# Interface substitutions in an antibody Fv designed against a Campylobacterales transcriptional regulator

## The starting interface

The starting design was an antibody Fv modelled against a largely helical surface of a transcriptional regulator from Campylobacterales. All structures and effects on binding described here were computed by a predictive model, and none was measured.

Target sequence: MQYLDCSKTQNIVKSTCQELGITQKELAEQLDVPQSTVSGWAKGDIPKMTKLALELMLENKSLKHKLQIFKEAHKIASEL

Starting design: VH: EVQLVESGGGLVQPGGSLRLSCAASGFSISLAELHWVRQAPGKGLEWVAYISDGSIVTYYADSVKGRFTISADTSKNTAYLQMNSLRAEDTAVYYCAREFIFIGSSVLRYWGQGTLVTVSS VL: DIQMTQSPSSLSASVGDRVTITCRASQSIDNLLAWYQQKPGKAPKLLIYSASRLQSGVPSRFSGSRSGTDFTLTISSLQPEDFATYYCQQSRSDLWTFGQGTKVEIK

Predicted complex (target, then binder):
């Protein structure tokens, strides 16, 4: 009955889609894989390399945000 | 289903102001990057403005910088384009578009239907 | 700013013709080039991303290619629904720019 405790183990496919603000279909398009493949990953059968790829996508978004903050701070400083 | 619906276009005098709205559904604008793109009658597409997810950074085309302001209200899931000091050359259909990222490439995949702004003396 | 120069500005063609549209970037943009199709009264529609990748649902008669800063959209056999205006767009810089557009008309 391990499926009854799903609230404590968030699926990385679901959390990646939620964090990026996209659907699983859109995630499939971003990764250039069939939608059925992503559906399979969402069911818990995710390859190690795929899990790493999803984690790197989230890290890339985080780094993009940090770079945007840095650029905005530089812009403000140059306008003083 | 991702949808973007622009509103607030109309007829306005030169020097006037107008605020366009872009109501989003099917996604949270706080997690999206949004653009305004305009098209003057019979002319090509012109990129106008950008707002990052979380509204951290905005960029503007030189032709509108200082006069237009892009913003977002996450509680209404709506983005805005405040247009001040309007000129005849600002007459265009204004599209709201959502950025989508393919690996290594950002594009405008989702577009609204557009709203017409006419600046006429 | 990165300028995108599209050519031709318009062309006339018949159904079944091979159509080629070019776009030149004023500086390197890697493969960060998209192609859009726009029909009168409609919003643009994404066709090609990353210079050569087809968006889902786009017919295989559309293809894109890159040679340095020169980019090409090809329609291998023009169909009646392909009469439209086509735009390239670069996303390499923070300030995005479109080409001027190419209107494809029925001969």
């Amino acid at each position: 009955m391990q499926y009854l405790d799903c609230s404590k183990t968030q699926n990385i496919v679901k959390s990646t889609c939620q964090e990026l603000g996209i659907t699983q279909k859109e995630l499939a398009e971003q990764l250039d894989v069939p939608q059925s493949t992503v559906s399979g990953w969402a069911k818990g059968d995710i390859p190690k390399m795929t899990k790493l790829a999803l984690e790197l996508m989230l890290e890339n978004k985080s780094l993009k945000h940090k770079l945007q903050i840095f650029k905005e701070a530089h812009k403000i400083a140059s306008e003083l | 289903e991702v949808q973007l619906v622009e509103s607030g276009g109309g007829l306005v005098q030169p020097g006037g102001s107008l605020r366009l709205s872009c109501a989003a559904s099917g996604f949270s604008i706080s997690l999206a990057e949004l653009h305004w793109v305009r098209q003057a009658p019979g002319k090509g597409l012109e990129w106008v403005a950008y707002i990052s997810d979380g509204s951290i950074v905005t960029y503007y085309a030189d032709s509108v910088k200082g006069r237009f302001t892009i913003s977002a209200d996450t509680s209404k899931n709506t983005a805005y384009l405040q247009m001040n000091s309007l000129r005849a050359e600002d007459t265009a259909v204004y599209y709201c578009a959502r950025e989508f990222i393919f690996i290594g490439s950002s594009v405008l995949r989702y577009w609204g239907q557009g709203t017409l702004v006419t600046v006429s003396s | 700013d990165i300028q995108m120069t599209q050519s031709p500005s318009s062309l006339s063609a018949s159904v079944g013709d091979r159509v080629t549209i070019t776009c030149r970037a004023s500086q390197s943009i890697d493969n960060l080039l998209a192609w859009y199709q726009q029909k009168p009264g409609k919003a643009p529609k994404l066709l090609i991303y990353s210079a050569s990748r087809l968006q889902s649902g786009v017919p295989s008669r559309f293809s894109g290619s890159r040679s340095g800063t020169d980019f090409t959209l090809t329609i291998s056999s023009l169909q009646p629904e392909d009469f439209a205006t086509y735009y390239c767009q670069q996303s390499r810089s923070d300030l995005w720019t479109f080409g001027q557009g190419t209107k494809v008309e029925i001969k």

Residues were numbered sequentially along each chain. Antibody residues are marked heavy or light.

Heavy Glu33, Asp53 and Glu99 and light Asp94 formed salt bridges along a helical stretch bearing target Lys61, Lys64 and Lys71, where CDR-H2 also met target His65, Gln68 and Ile69. CDR-H3 covered target Glu26, Glu29 and Gln30, and light Arg53 paired with target Asp32. Heavy Leu31 and Arg98 both touched target Gly21, in a loop.

Each step altered the template, meaning the best design up to that point, and was compared with it.

## The Gly21 loop and Lys64 of the target

Step 1 introduced heavy Leu31→Asn in CDR-H1, where the leucine had rested against target Gly21. Predicted affinity decreased sharply, and the model could not place the antibody with confidence. Glycine leaves its backbone open to close packing, which a shorter, polar amide probably provided less well than leucine.

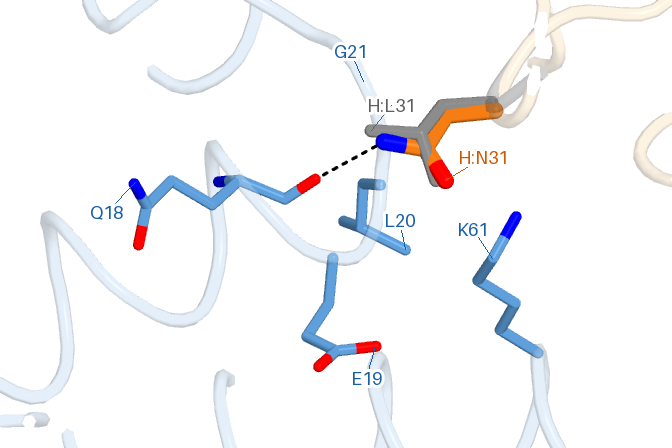
Heavy Leu31→Asn near target Glu19, Leu20 and Gly21, with the old side chain in gray, the new one in orange and target residues in blue. The close-ups each come from a single predicted structure, whose polar contacts are dashed; the description keeps to bonds found in a majority of the models.

In step 2, heavy Arg98→Tyr replaced a CDR-H3 residue that hydrogen-bonded to the backbone of target Gly21. The result was a large predicted loss, with no reliable binding geometry. Arginine carries its hydrogen-bond donors on a long, flexible chain, and a rigid ring may have been unable to reach the same backbone site.

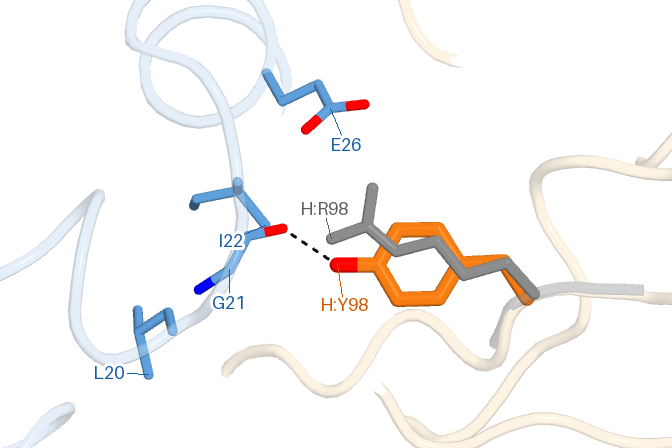
Heavy Arg98→Tyr beside target Leu20, Gly21, Ile22 and Glu26.

Step 3 tested heavy Glu33→Trp at a CDR-H1 position that formed a salt bridge with target Lys64. The substitution was predicted to be strongly deleterious. No dependable complex emerged, and either the missing charge or the bulk of the indole could have been responsible.

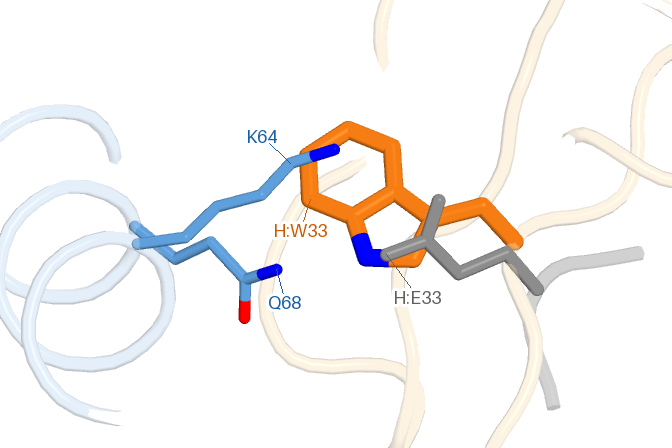
Heavy Glu33→Trp with target Lys64 and Gln68.

## CDR-H3 and its neighbours

Step 4 combined heavy Phe100→Tyr + Phe102→His + Arg109→Ser. Heavy Phe100 had lain across target Glu26, Glu29 and Gln30, while heavy Phe102 packed against target Glu29 and heavy Arg109 paired with its charge. This variant underperformed in silico by a wide margin, and its placement was uncertain. More polar rings and the removal of a positive charge were both plausible causes, but their effects could not be separated.

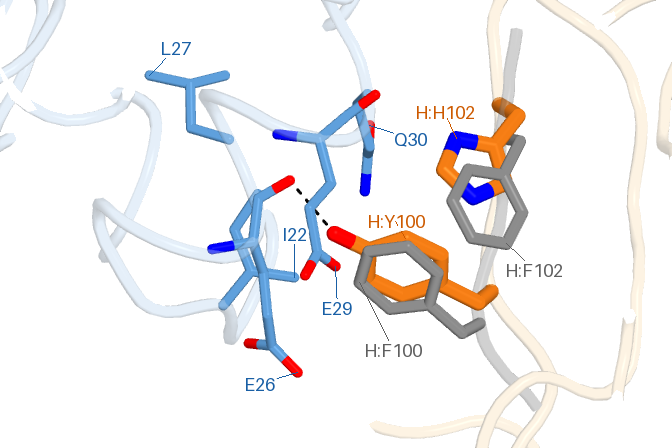
Heavy Phe100→Tyr + Phe102→His near target Ile22, Glu26, Glu29 and Gln30.

Step 5 comprised heavy Ile101→Asp + heavy Arg109→Lys + light Asp94→Phe. The original residues had made, respectively, a backbone hydrogen bond to target Gln30 and salt bridges to target Glu29 and Lys71. By the model, the variant was less likely to bind. Its contacts could not be assigned reliably. Phenylalanine cannot form a salt bridge, and the new aspartate may have been unfavourable near an acidic surface, although no substitution was tested alone.

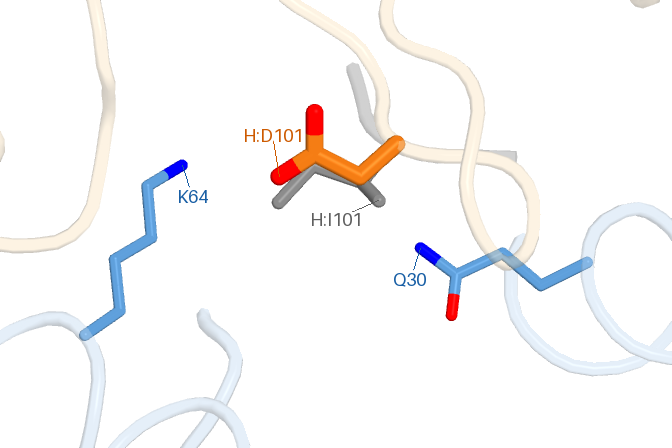
Heavy Ile101→Asp with target Gln30 and Lys64.

Step 6 returned to the contact with target Gly21 through heavy Leu31→Phe. A large predicted loss followed, and the binding mode was unresolved. Because both asparagine and phenylalanine had fared poorly, the site appeared to depend on leucine's size and shape, with hydrophobicity alone being insufficient.

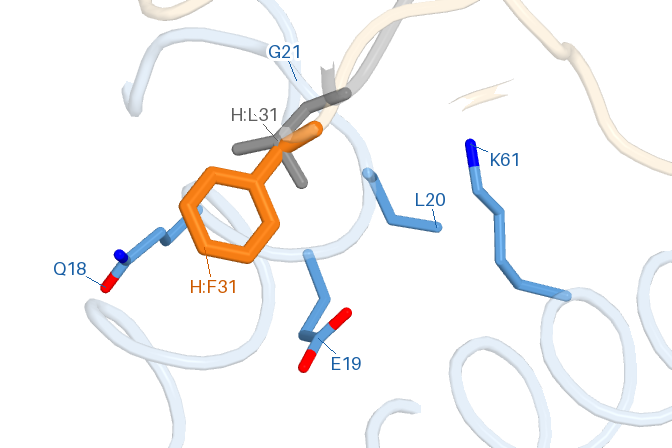
Heavy Leu31→Phe near target Glu19, Leu20, Gly21 and Lys61.

Step 7 combined heavy Ile101→Ala + heavy Ile103→Asn + light Gln55→Leu. Heavy Ile101 had hydrogen-bonded through its backbone to target Gln30, heavy Ile103 had packed against that residue, and light Gln55 had only grazed target Glu29. Predicted affinity increased, and all three substitutions entered the template. Heavy Ala101 kept only marginal contact with target Gln30, and heavy Asn103 had no consistent partner. Light Leu55 and heavy Arg109, however, now packed against target Glu29, as did heavy Tyr110 against target Glu26. Closer packing along the aliphatic parts of these glutamates may have outweighed the lost contacts, but no single substitution could be credited.

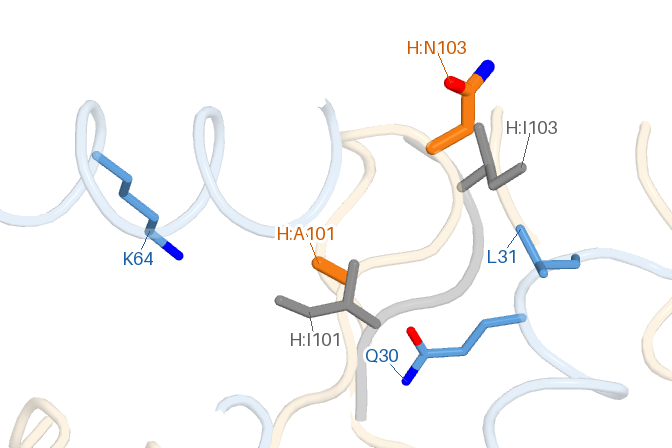
Heavy Ile101→Ala + Ile103→Asn with target Gln30, Leu31 and Lys64.

In step 8, heavy Phe102→Ala shortened a side chain that lay against target Glu29 and Gln30 in the new template. Predicted affinity decreased steeply, and the model found no convincing arrangement of the complex. The ring probably supplied a broad packing surface that a methyl group could not replace.

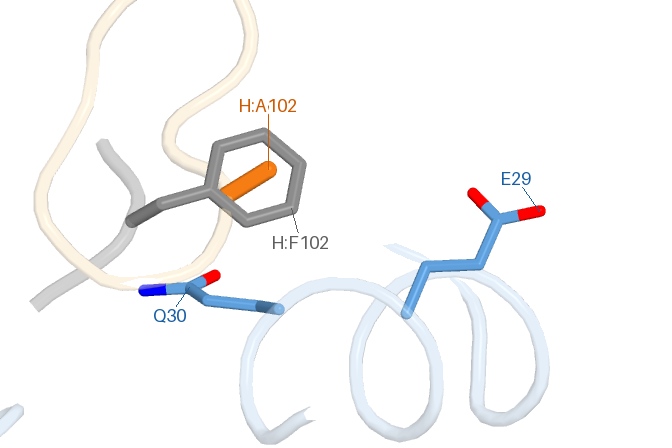
Heavy Phe102→Ala beside target Glu29 and Gln30.

## The heavy-chain loops around target Gly21 and Lys64

Step 9 introduced heavy Leu31→His + Tyr50→Phe + Ala101→Thr. In that order, the template residues had packed against target Gly21, hydrogen-bonded to target Gln68 and brushed target Gln30. The combination was predicted to be highly deleterious and gave no trustworthy structure. Replacing the leucine had already proved costly, and removing the tyrosine hydroxyl may have added to the effect.

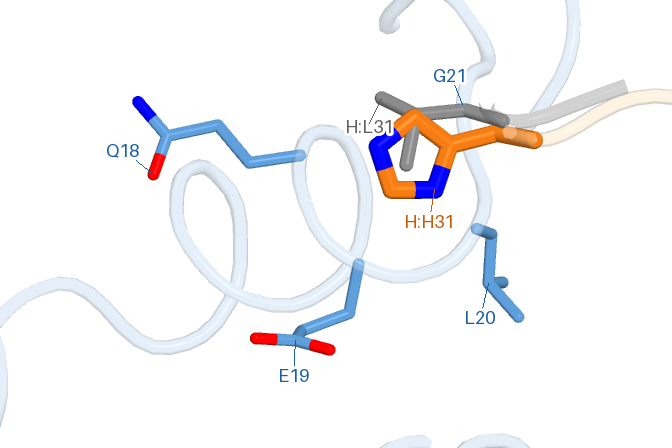
Heavy Leu31→His near target Gln18, Glu19, Leu20 and Gly21.

Step 10 made the substitution heavy Ser106→Asp, at a CDR-H3 residue in slight contact with target Lys64. It was predicted to be roughly neutral and was not carried forward. The aspartate did form a salt bridge with the lysine. That residue already had an acidic partner in heavy Glu33, so a further ion pair may have done little more than repay the cost of shedding water.

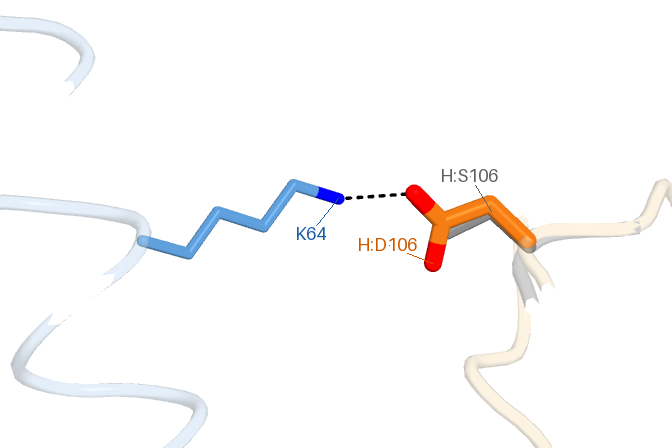
Heavy Ser106→Asp beside target Lys64.

Step 11 joined heavy Leu31→Tyr + Phe100→Tyr + Ala101→Thr. The leucine had contacted target Gly21, the phenylalanine had covered target Ile22, Glu26 and Gln30, and the alanine had scarcely reached target Gln30. The model rated this variant far less likely to bind and left its orientation uncertain. The result was consistent with a preference for leucine at heavy position 31, though the other substitutions may also have contributed.

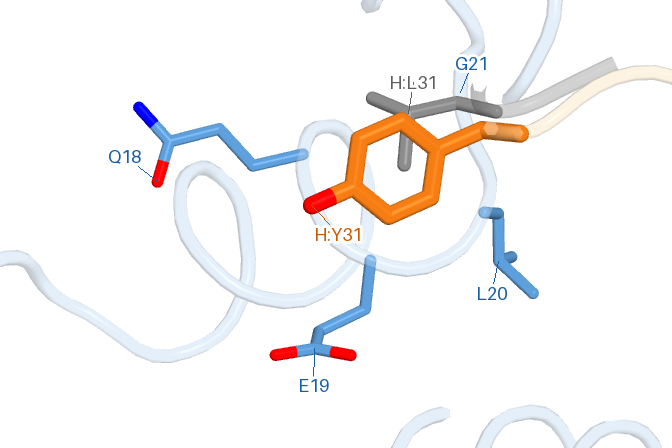
Heavy Leu31→Tyr with target Gln18, Glu19, Leu20 and Gly21.

In step 12, heavy Glu33→Asp removed one methylene from a salt-bridge partner of target Lys64. The variant outperformed the template in silico and replaced it. Heavy Asp33 kept the same salt bridge, so the contacts did not explain the gain. Taken with the tryptophan result, it suggested that a compact acid suited this position, perhaps because it had less flexibility to lose on binding.

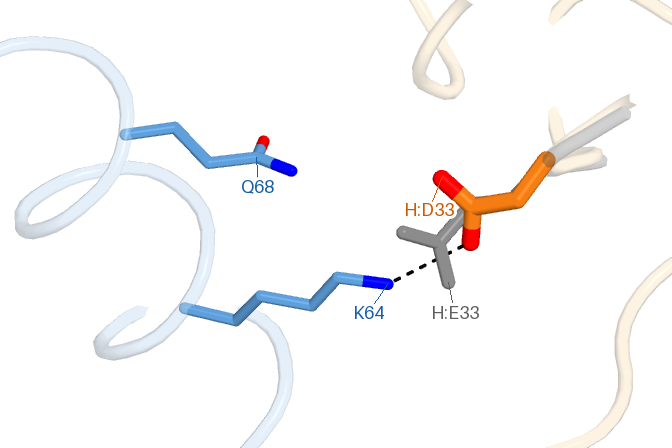
Heavy Glu33→Asp with target Lys64 and Gln68.

## CDR-H2 and the helix around target Gln68

Step 13 examined heavy Ser52→Leu, where the serine had lightly touched target Gln68. The predicted loss was large, and no well-defined complex was obtained. Despite its slight contact, the serine may have occupied a space too confined for leucine.

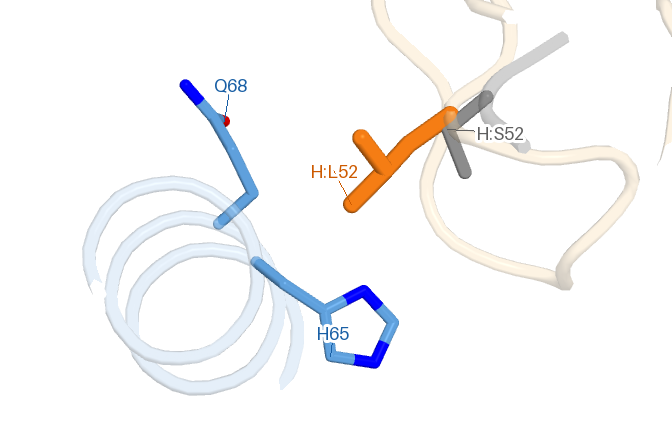
Heavy Ser52→Leu near target His65 and Gln68.

Step 14 placed a polar residue at the same site beside target Gln68, through heavy Ser52→Asn. This too was predicted to be strongly deleterious, again without a reliable placement. Similar outcomes for polar and nonpolar replacements pointed to a need for small size, or for the serine hydroxyl itself.

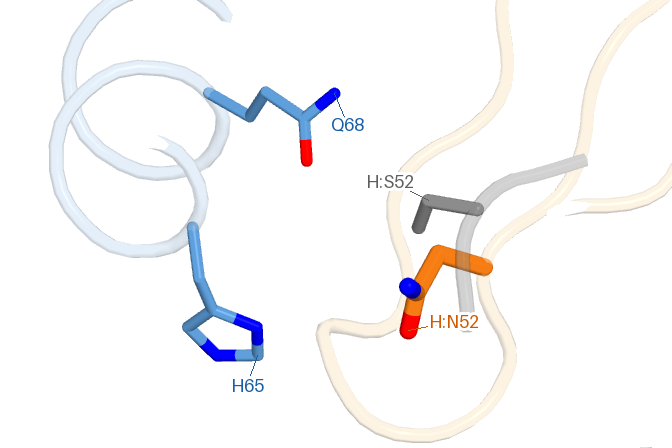
Heavy Ser52→Asn near target His65 and Gln68.

Step 15 introduced heavy Val57→Tyr at a position that packed against target Gln68 and Glu72. The substitution was predicted to be beneficial and was retained in the template. The tyrosine kept both contacts and also reached target Lys71. Nearby, heavy Ser52 gained a hydrogen bond to target Gln68, and heavy Thr58 gained backbone and side-chain hydrogen bonds to target Lys75. The ring probably covered more of the long side chains on the helix and helped seat the loop against it.

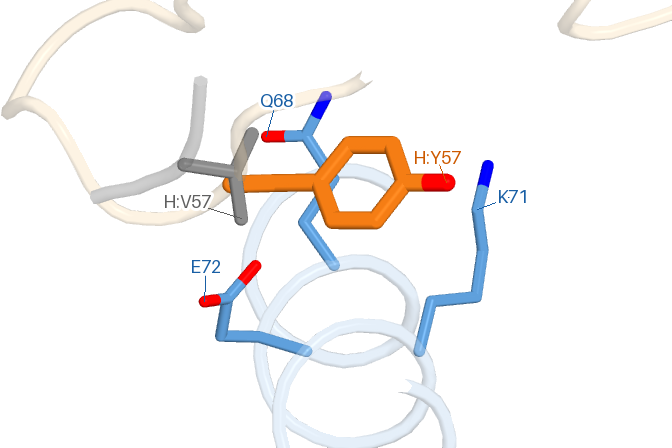
Heavy Val57→Tyr with target Gln68, Lys71 and Glu72.

## CDR-H1 and CDR-H3 at target Lys64 and Gln30

Step 16 combined heavy Asp33→Val + Phe100→Asn + Ala101→Tyr. The aspartate had paired with target Lys64, the phenylalanine had rested on target Ile22, Glu26 and Gln30, and the alanine had grazed target Gln30. Predicted affinity decreased greatly, and the new contacts could not be established. Losing a salt bridge together with an aromatic surface was a likely cause, although the added tyrosine could not be excluded.

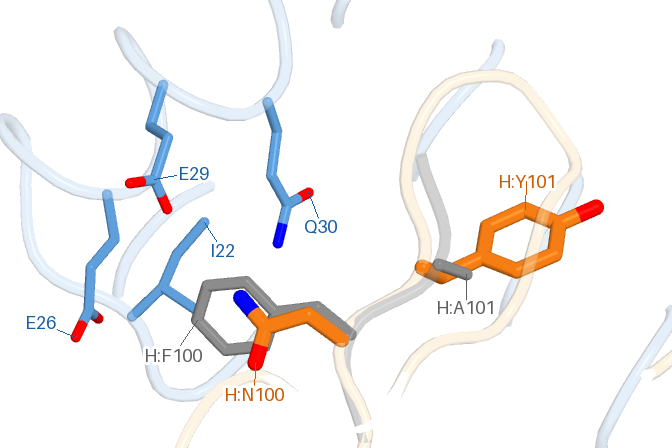
Heavy Phe100→Asn + Ala101→Tyr, superimposed on the template's pose, with target Ile22, Glu26, Glu29 and Gln30.

## The interface as a whole

The best design came from step 15 and carried heavy Glu33→Asp + Val57→Tyr + Ile101→Ala + Ile103→Asn, together with light Gln55→Leu. It far outperformed the starting design in silico, and its interface was modelled with confidence.

Final design: VH: EVQLVESGGGLVQPGGSLRLSCAASGFSISLADLHWVRQAPGKGLEWVAYISDGSIYTYYADSVKGRFTISADTSKNTAYLQMNSLRAEDTAVYYCAREFAFNGSSVLRYWGQGTLVTVSS VL: DIQMTQSPSSLSASVGDRVTITCRASQSIDNLLAWYQQKPGKAPKLLIYSASRLLSGVPSRFSGSRSGTDFTLTISSLQPEDFATYYCQQSRSDLWTFGQGTKVEIK

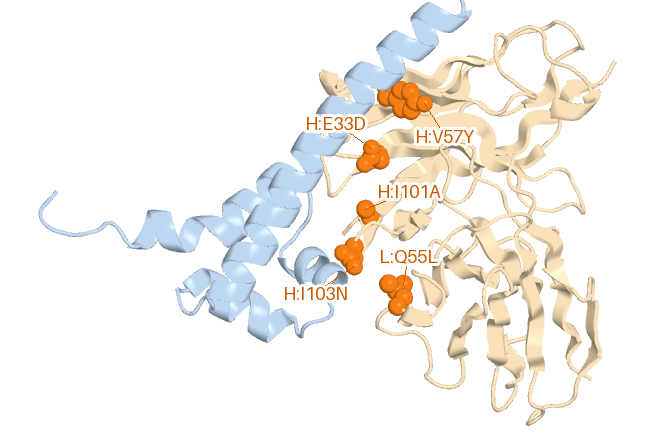
The final complex, with the target in pale blue, the antibody in pale orange and side chains that differ from the start as orange spheres.

At the target's Gly21 loop, the predictions favoured heavy Leu31 for packing and heavy Arg98 for a hydrogen bond to the backbone. Around target Glu26, Glu29 and Gln30, they favoured aromatic and aliphatic cover, most clearly from heavy Phe102. Heavy Phe100 and light Leu55 were supported only by combined substitutions, as was the salt bridge from heavy Arg109.

Along the target's lysine-rich helix, the model preferred a short acid at heavy position 33 facing target Lys64, a small serine at heavy position 52, and a tyrosine at heavy position 57 spanning target Gln68, Lys71 and Glu72. Heavy Asp53 and light Asp94 supplied further complementary charge, whereas an extra acid near target Lys64 brought no predicted gain. The predictions argued against replacing heavy Leu31 or Arg98, enlarging heavy positions 33 or 52, and removing the ring of heavy Phe102.